The starting design is a 119-residue nanobody that sits against a helix, a loop and a strand of its target, an ABM domain-containing protein.

Target sequence: MSQFSLFGKFTVEEENRDLLADILLEAAESMKEQEACEVYIVSVSESEADAVYVYETWRDEEAHQASLSLEVTQKLISRAKPIITGMERIQSLKTLGGKGV

Starting nanobody: QVKLQESGGGLVQPGGSLRLSCASSVPLDVFFHMGWYRQAPGKQRELVAGINAGGSAKYADSVKGRFTISRDDAKNTVFLQMNSLTTEDTAVYYCNAQEIRDGESEDYWGQGTQVTVSS

Predicted starting complex, target first:
């Protein structure tokens, strides 16, 4: 069965990028307890001082949908909401396989 | 279900002021971002000013120092104070709000209010 991946972007004021990254890394740490979450990676780009990216892979789309009800996800949203200036799902992907998955 | 209603547009002379209001049918804390966009004839819609849930504001370079965005959570309303207006500010102004819904960003738009700067 193919896995479900998504690539997303949050924008913040530059002074808040590290804070947002820390919030997302805390969520990533909590995802280690979620068997259905295969990959949860937080990244920044040298070319964008106001953005933090997240790449996620889940067992299937239903598992990702269920994750939205998790306490960790709701805590992430409530902590991010006052500091973000934008949120974009860049792409949803059917993951066919590869190293690391 | 979410409705945004703009008001305060009109005709004003160069150098004048206007205050736009955007009333929301739901509390503003539903949104992570609200903003004012404008579209002049033949041009693309552009962000003029935005404000996040924490109260931090951003402005397009063309309006910095002249426009101020603010929010009144008790009235479910976002304002745009526009001072020192020029003919280049003539446009339809739209209110936008963004919500995180089911893990995605959802946009809501008002109908727009016309601002015309002319002698």

Numbering runs sequentially along each chain, not by an antibody scheme, and residues belong to the nanobody unless marked as the target's. In CDR1, Phe32 lies against target Lys81, Ile84 and Gly86, with His33 on target Thr85. In CDR2, Asn52 and Gly54 hydrogen-bond to the backbone of target Pro82. In CDR3, Ile100 meets target Ile77 and Met87, and Glu104 forms a salt bridge with target Arg89. All structures here are computed, and every outcome is judged from a modelled interface rather than measured.

## Mutant 1: N52T/I100Q

Problem: Is binding predicted to be tighter or looser after N52T/I100Q?

Solution: Looser, so the starting design remains the baseline. Thr52 keeps the bond to target Pro82, but polar Gln100 loses target Ile77, probably giving up useful hydrophobic contact. A hydrogen bond from Ser56 to target Glu13 also disappears.

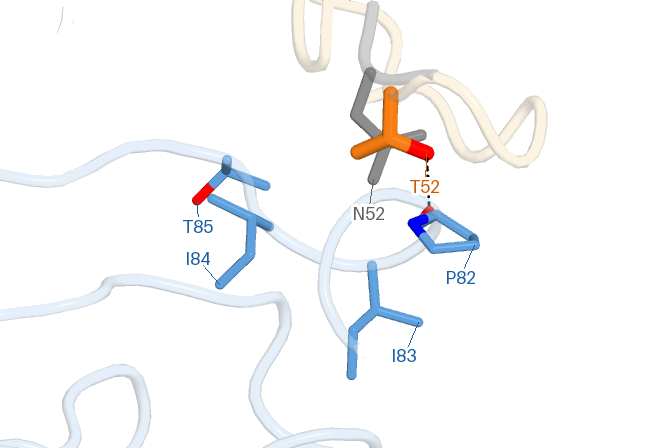
N52T beside target Pro82 to Thr85, with the old side chain gray, the new one orange and target residues blue. These views use one predicted model apiece and draw its polar contacts as dashes; the description keeps to bonds found in a majority of the models.

## Mutant 2: N52T/R101K

Problem: What's the binding verdict on N52T/R101K?

Solution: Favorable: predicted binding is stronger, and both edits enter the baseline. Threonine bonds to target Pro82 as asparagine does, and neither Arg101 nor Lys101 has a lasting contact, so the contacts leave the gain unexplained.

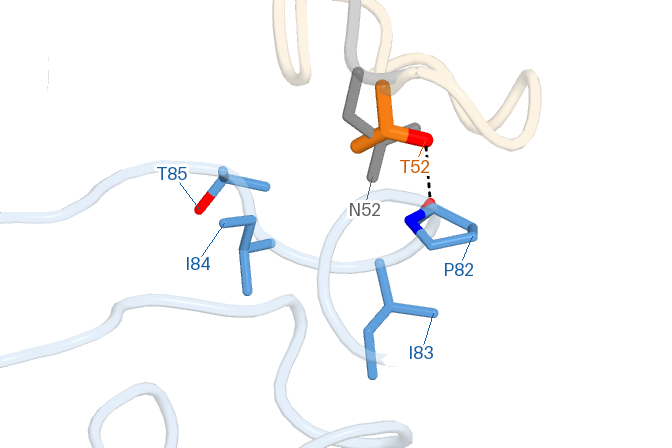
N52T near target Pro82, Ile83, Ile84 and Thr85.

## Mutant 3: V30E/E104F

Problem: Is binding preserved in the V30E/E104F mutant?

Solution: No, it is predicted to fall. Position 30 only grazes target Lys81 either way. Phe104 still rests against target Arg89 but has no charge to sustain the salt bridge, a plausible cost.

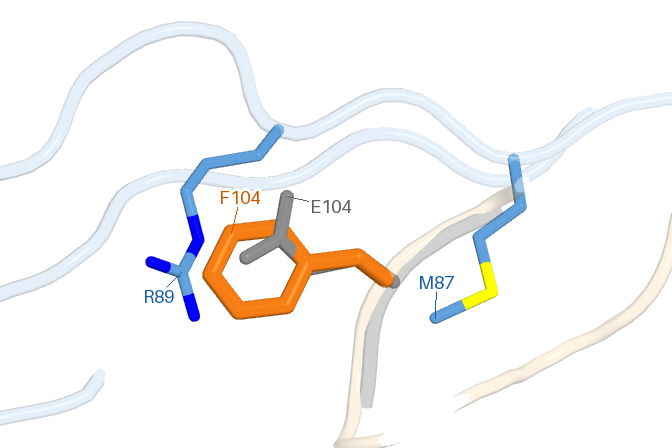
E104F with target Met87 and Arg89.

## Mutant 4: A53M/I100L

Problem: Does A53M/I100L tend to improve or spoil binding?

Solution: It tends to spoil modelled binding. Leu100 keeps isoleucine's partners, while Met53 keeps target Lys81 and adds target Pro82. More contact need not mean better fit: methionine's bulk or leucine's different branching could be responsible.

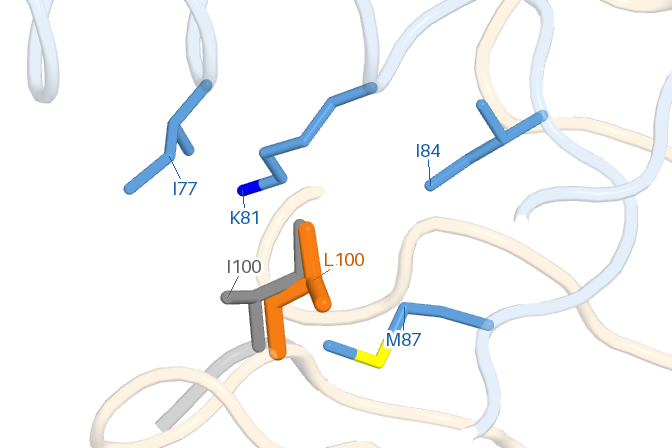
I100L among target Ile77, Lys81, Ile84 and Met87.

## Mutant 5: F32Y

Problem: Tighter or looser binding after F32Y?

Solution: Neither, really, in the prediction, so Phe32 stays. Tyrosine retains the ring's contacts and adds a hydrogen bond to the backbone of target Met87. That bond may merely repay the cost of taking the hydroxyl out of water.

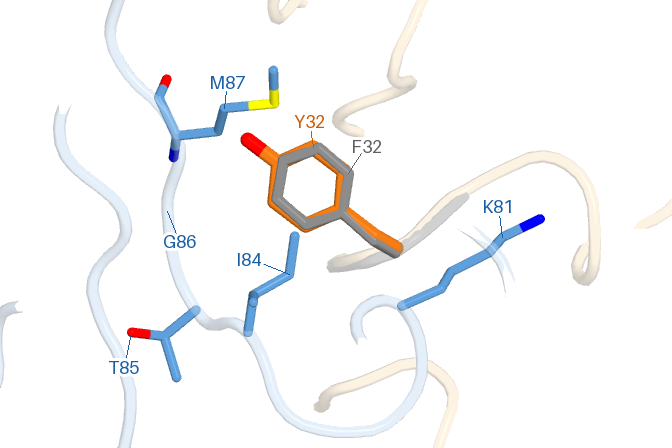
F32Y beside target Lys81 and Ile84 to Met87.

## Mutant 6: F31S/F32L

Problem: What's the verdict on F31S/F32L?

Solution: Very unfavorable: expected binding is far weaker. In the baseline, Phe31 brushes target Lys81 and Phe32 lies across the site. The mutant cannot be placed reliably, so its contacts are unknown, though removing both rings may undermine CDR1's fit.

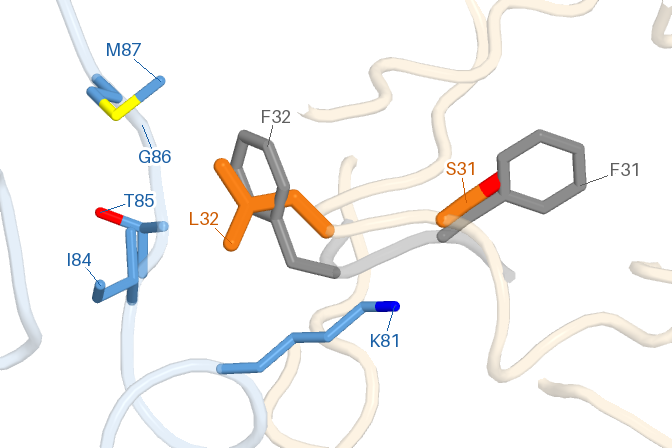
F31S/F32L with target Lys81 and Ile84 to Met87.

## Mutant 7: Q98K

Problem: Does binding hold up with Q98K?

Solution: It holds and improves in the model, and Lys98 joins the baseline. Glutamine and lysine both only skim target Thr85, so no new contact accounts for the benefit. The added positive charge may act indirectly.

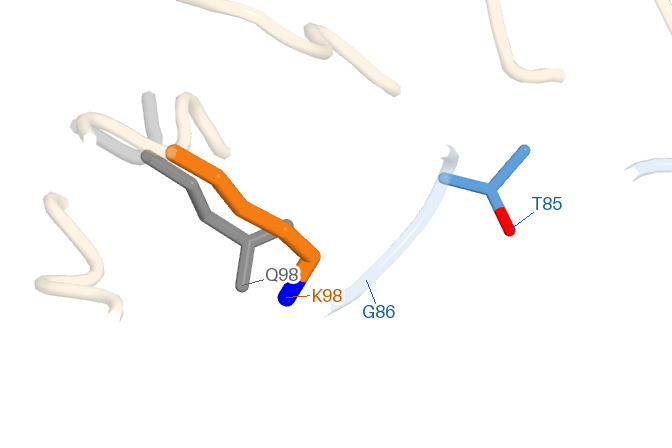
Q98K near target Thr85 and Gly86.

## Mutant 8: D29S/I100A

Problem: Would you expect D29S/I100A to improve or spoil binding?

Solution: It is predicted to spoil it. Ser29 preserves aspartate's backbone hydrogen bond to target Lys81. Ala100 touches target Met87 but loses target Ile77, suggesting it is too short, even though Phe32 now also reaches target Met87.

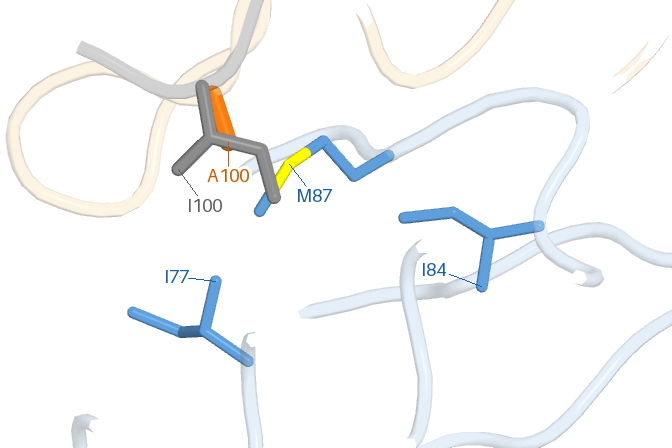
I100A with target Ile77, Ile84 and Met87.

## Mutant 9: F31Y/F32L

Problem: Does F31Y/F32L tighten or loosen binding?

Solution: It loosens computed binding greatly. Position 31 stays peripheral, while Leu32 keeps target Ile84 and Thr85 but loses target Lys81 and Gly86, which a flat ring probably spans better. Asp102 and Ser105 gain hydrogen bonds to the target strand, but Glu104 loses its salt bridge.

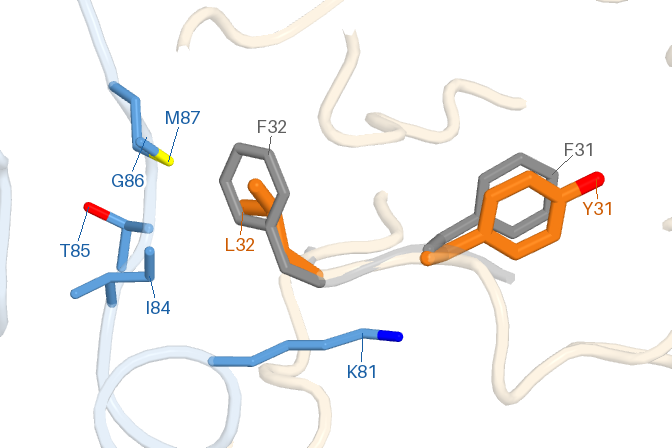
F31Y/F32L beside target Lys81 and Ile84 to Met87.

## Mutant 10: F32H

Problem: How does binding fare with F32H?

Solution: Badly: it is predicted to be far weaker. His32 keeps target Lys81 and Ile84 but loses target Thr85 and Gly86. This lone edit suggests that a smaller, more polar ring cannot replace phenylalanine's broad hydrophobic face.

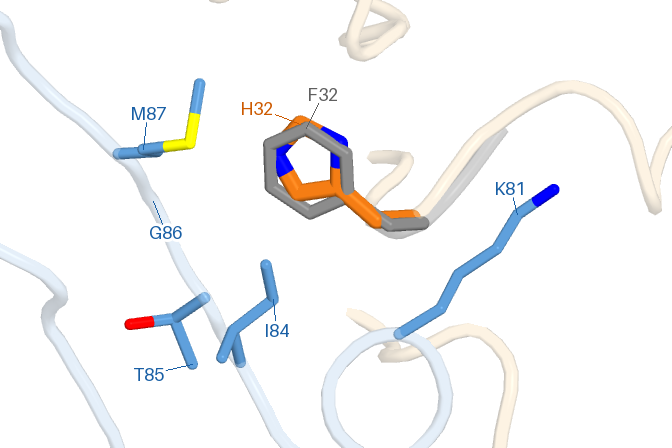
F32H against target Lys81 and Ile84 to Met87.

## Mutant 11: F31Y/A53G

Problem: Is binding preserved with F31Y/A53G?

Solution: No, predicted binding drops sharply. Baseline Ala53 rests on target Lys81, which Phe31 hardly reaches, but the mutant's placement is too uncertain for comparison. Glycine may loosen CDR2, or Tyr31 may disturb CDR1.

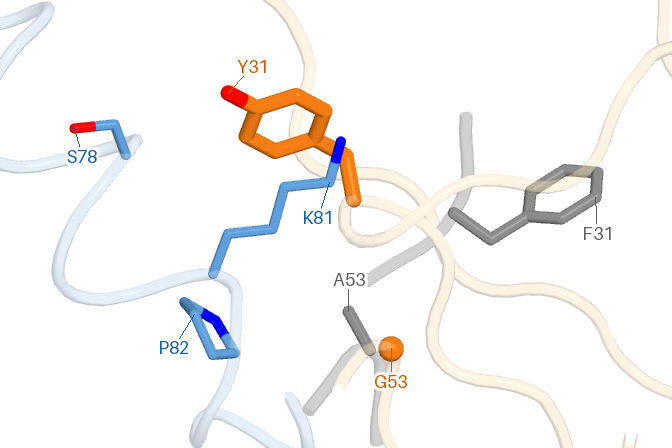
F31Y/A53G overlaid on the baseline's pose, with target Ser78, Lys81 and Pro82.

## Mutant 12: S105F

Problem: Is S105F likely to help or harm binding?

Solution: It harms modelled binding severely. Ser105 sits against target Met87, whereas Phe105 scarcely meets it. Ile100 also loses target Ile77, and Glu104 no longer lies against target Arg89, as though the bulky ring displaces CDR3.

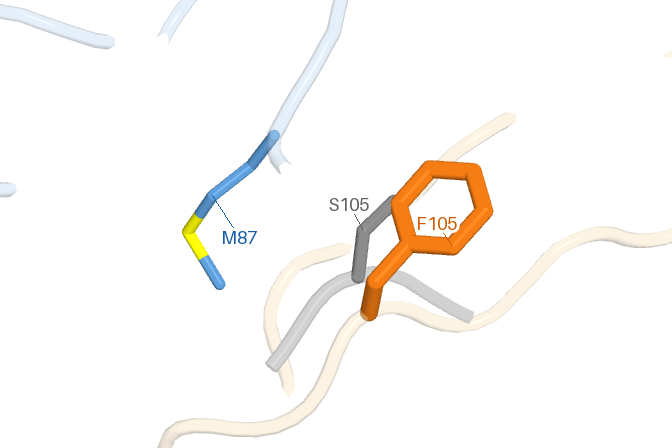
S105F next to target Met87.

## Mutant 13: I100T

Problem: Tighter or looser after I100T?

Solution: Looser, by prediction. Threonine is branched like isoleucine but shorter and polar. It keeps target Met87, which Phe32 now touches too, and loses target Ile77. With no accompanying edit, this points to hydrophobic reach mattering here.

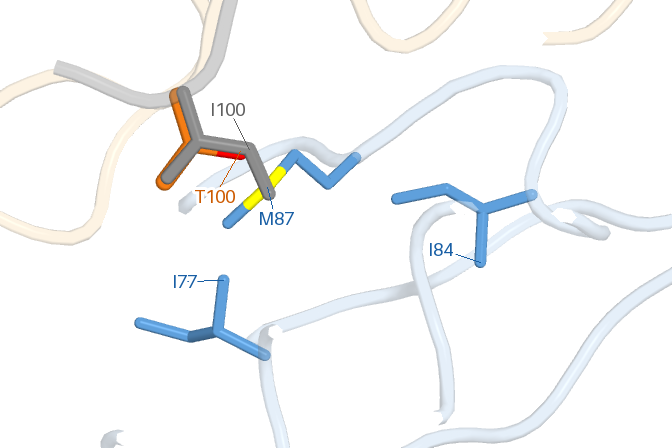
I100T among target Ile77, Ile84 and Met87.

## Mutant 14: D29Y/I100D

Problem: What's the binding verdict on D29Y/I100D?

Solution: Unfavorable: weaker predicted binding. Tyr29 keeps the backbone bond to target Lys81. Asp100 loses target Ile77 and sets a charge against target Met87, probably a poor match. Meanwhile Phe32 gains that methionine, and the salt bridge with target Arg89 passes from Glu104 to Asp102.

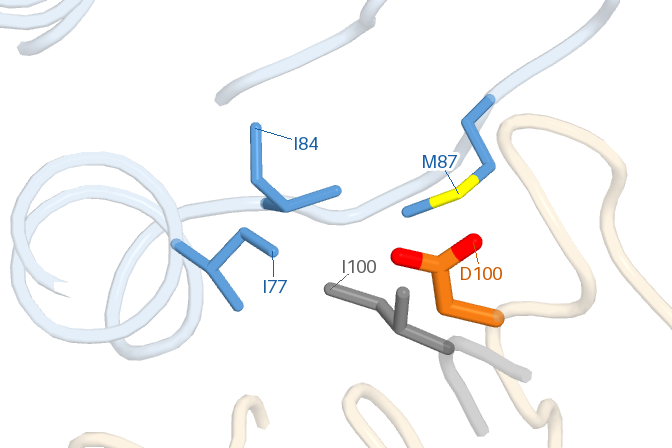
I100D near target Ile77, Ile84 and Met87.

## Mutant 15: K58R/E106V

Problem: Is binding preserved in the K58R/E106V mutant?

Solution: Preserved and improved, as modelled, and both edits carry forward. Lys58 simply lies against target Glu13, while Arg58, with its broad charged tip, adds a salt bridge there and reaches target Thr85. Position 106 has no persistent contact either way, making arginine the likelier, though unproven, contributor.

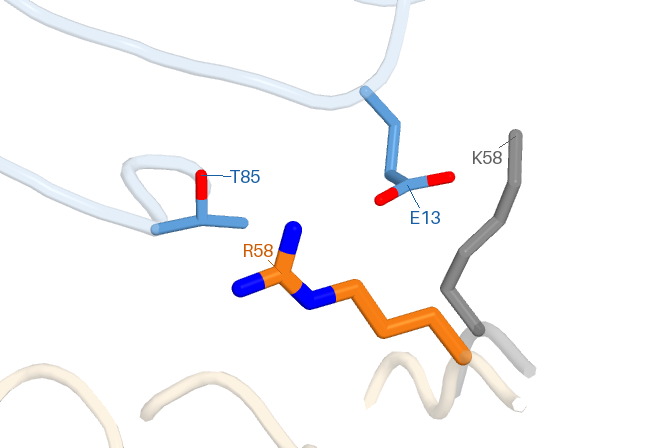
K58R with target Glu13 and Thr85.

## Mutant 16: G103R/E104Y

Problem: Does G103R/E104Y tend to improve or spoil binding?

Solution: It tends to spoil predicted binding. Where Gly103 only skims the surface, Arg103 forms a salt bridge with target Glu56, hydrogen-bonds to target His64 and Ser67, and leans on target Leu68 and Met87. Tyr104 rests on target Arg89 as glutamate does. These contacts do not explain the decline; losing glycine's flexibility or glutamate's charge might.

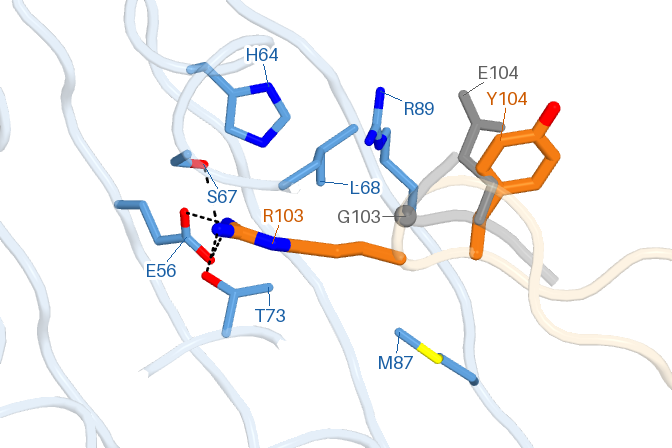
G103R/E104Y among target Glu56, His64, Ser67, Leu68, Met87 and Arg89.

## Mutant 17: A53W

Problem: Is binding tighter or looser with A53W?

Solution: Looser, in the model. Tryptophan keeps alanine's contact with target Lys81 and adds target Pro82, just as methionine does. Together, these mutants suggest that bulk fits poorly here.

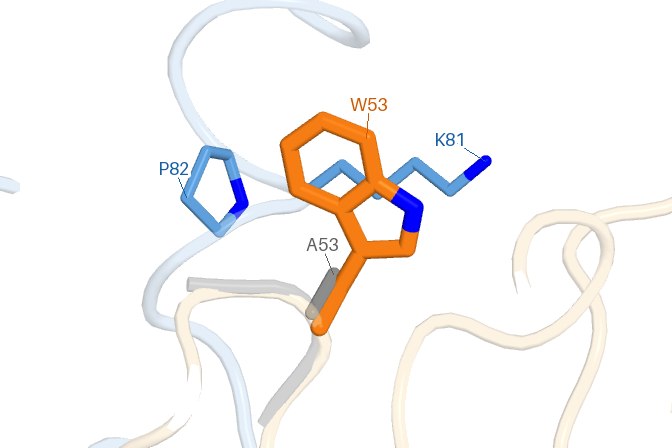
A53W beside target Lys81 and Pro82.

## What the target favors

The best design carries N52T/K58R/Q98K/R101K/E106V. Its interface is modelled with confidence, and its predicted binding is far better than the starting design's.

Final nanobody: QVKLQESGGGLVQPGGSLRLSCASSVPLDVFFHMGWYRQAPGKQRELVAGITAGGSARYADSVKGRFTISRDDAKNTVFLQMNSLTTEDTAVYYCNAKEIKDGESVDYWGQGTQVTVSS

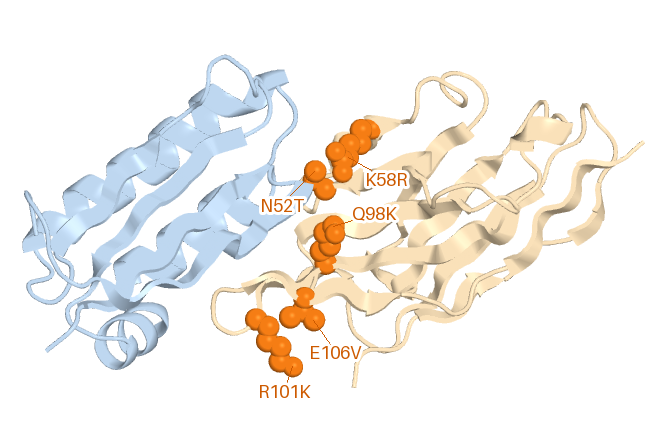
The final complex, with the target pale blue, the nanobody pale orange and side chains that differ from the start as orange spheres.

The predictions favor a broad aromatic ring at position 32, phenylalanine or tyrosine, over target Lys81, Ile84 and Gly86. At position 100 they favor hydrophobic isoleucine beside target Met87, although its contact with target Ile77 is absent from the final model. In CDR2, they favor Thr52 and Gly54 bonding to the backbone of target Pro82, a compact Ala53, and Arg58 pairing with target Glu13. Lys98 helps without an evident new contact, and Glu104 near target Arg89 seems worth keeping.

They disfavor leucine or histidine at 32, small or polar side chains at 100, and bulk at 53 or 105. Extra contacts alone are no sign of stronger predicted binding.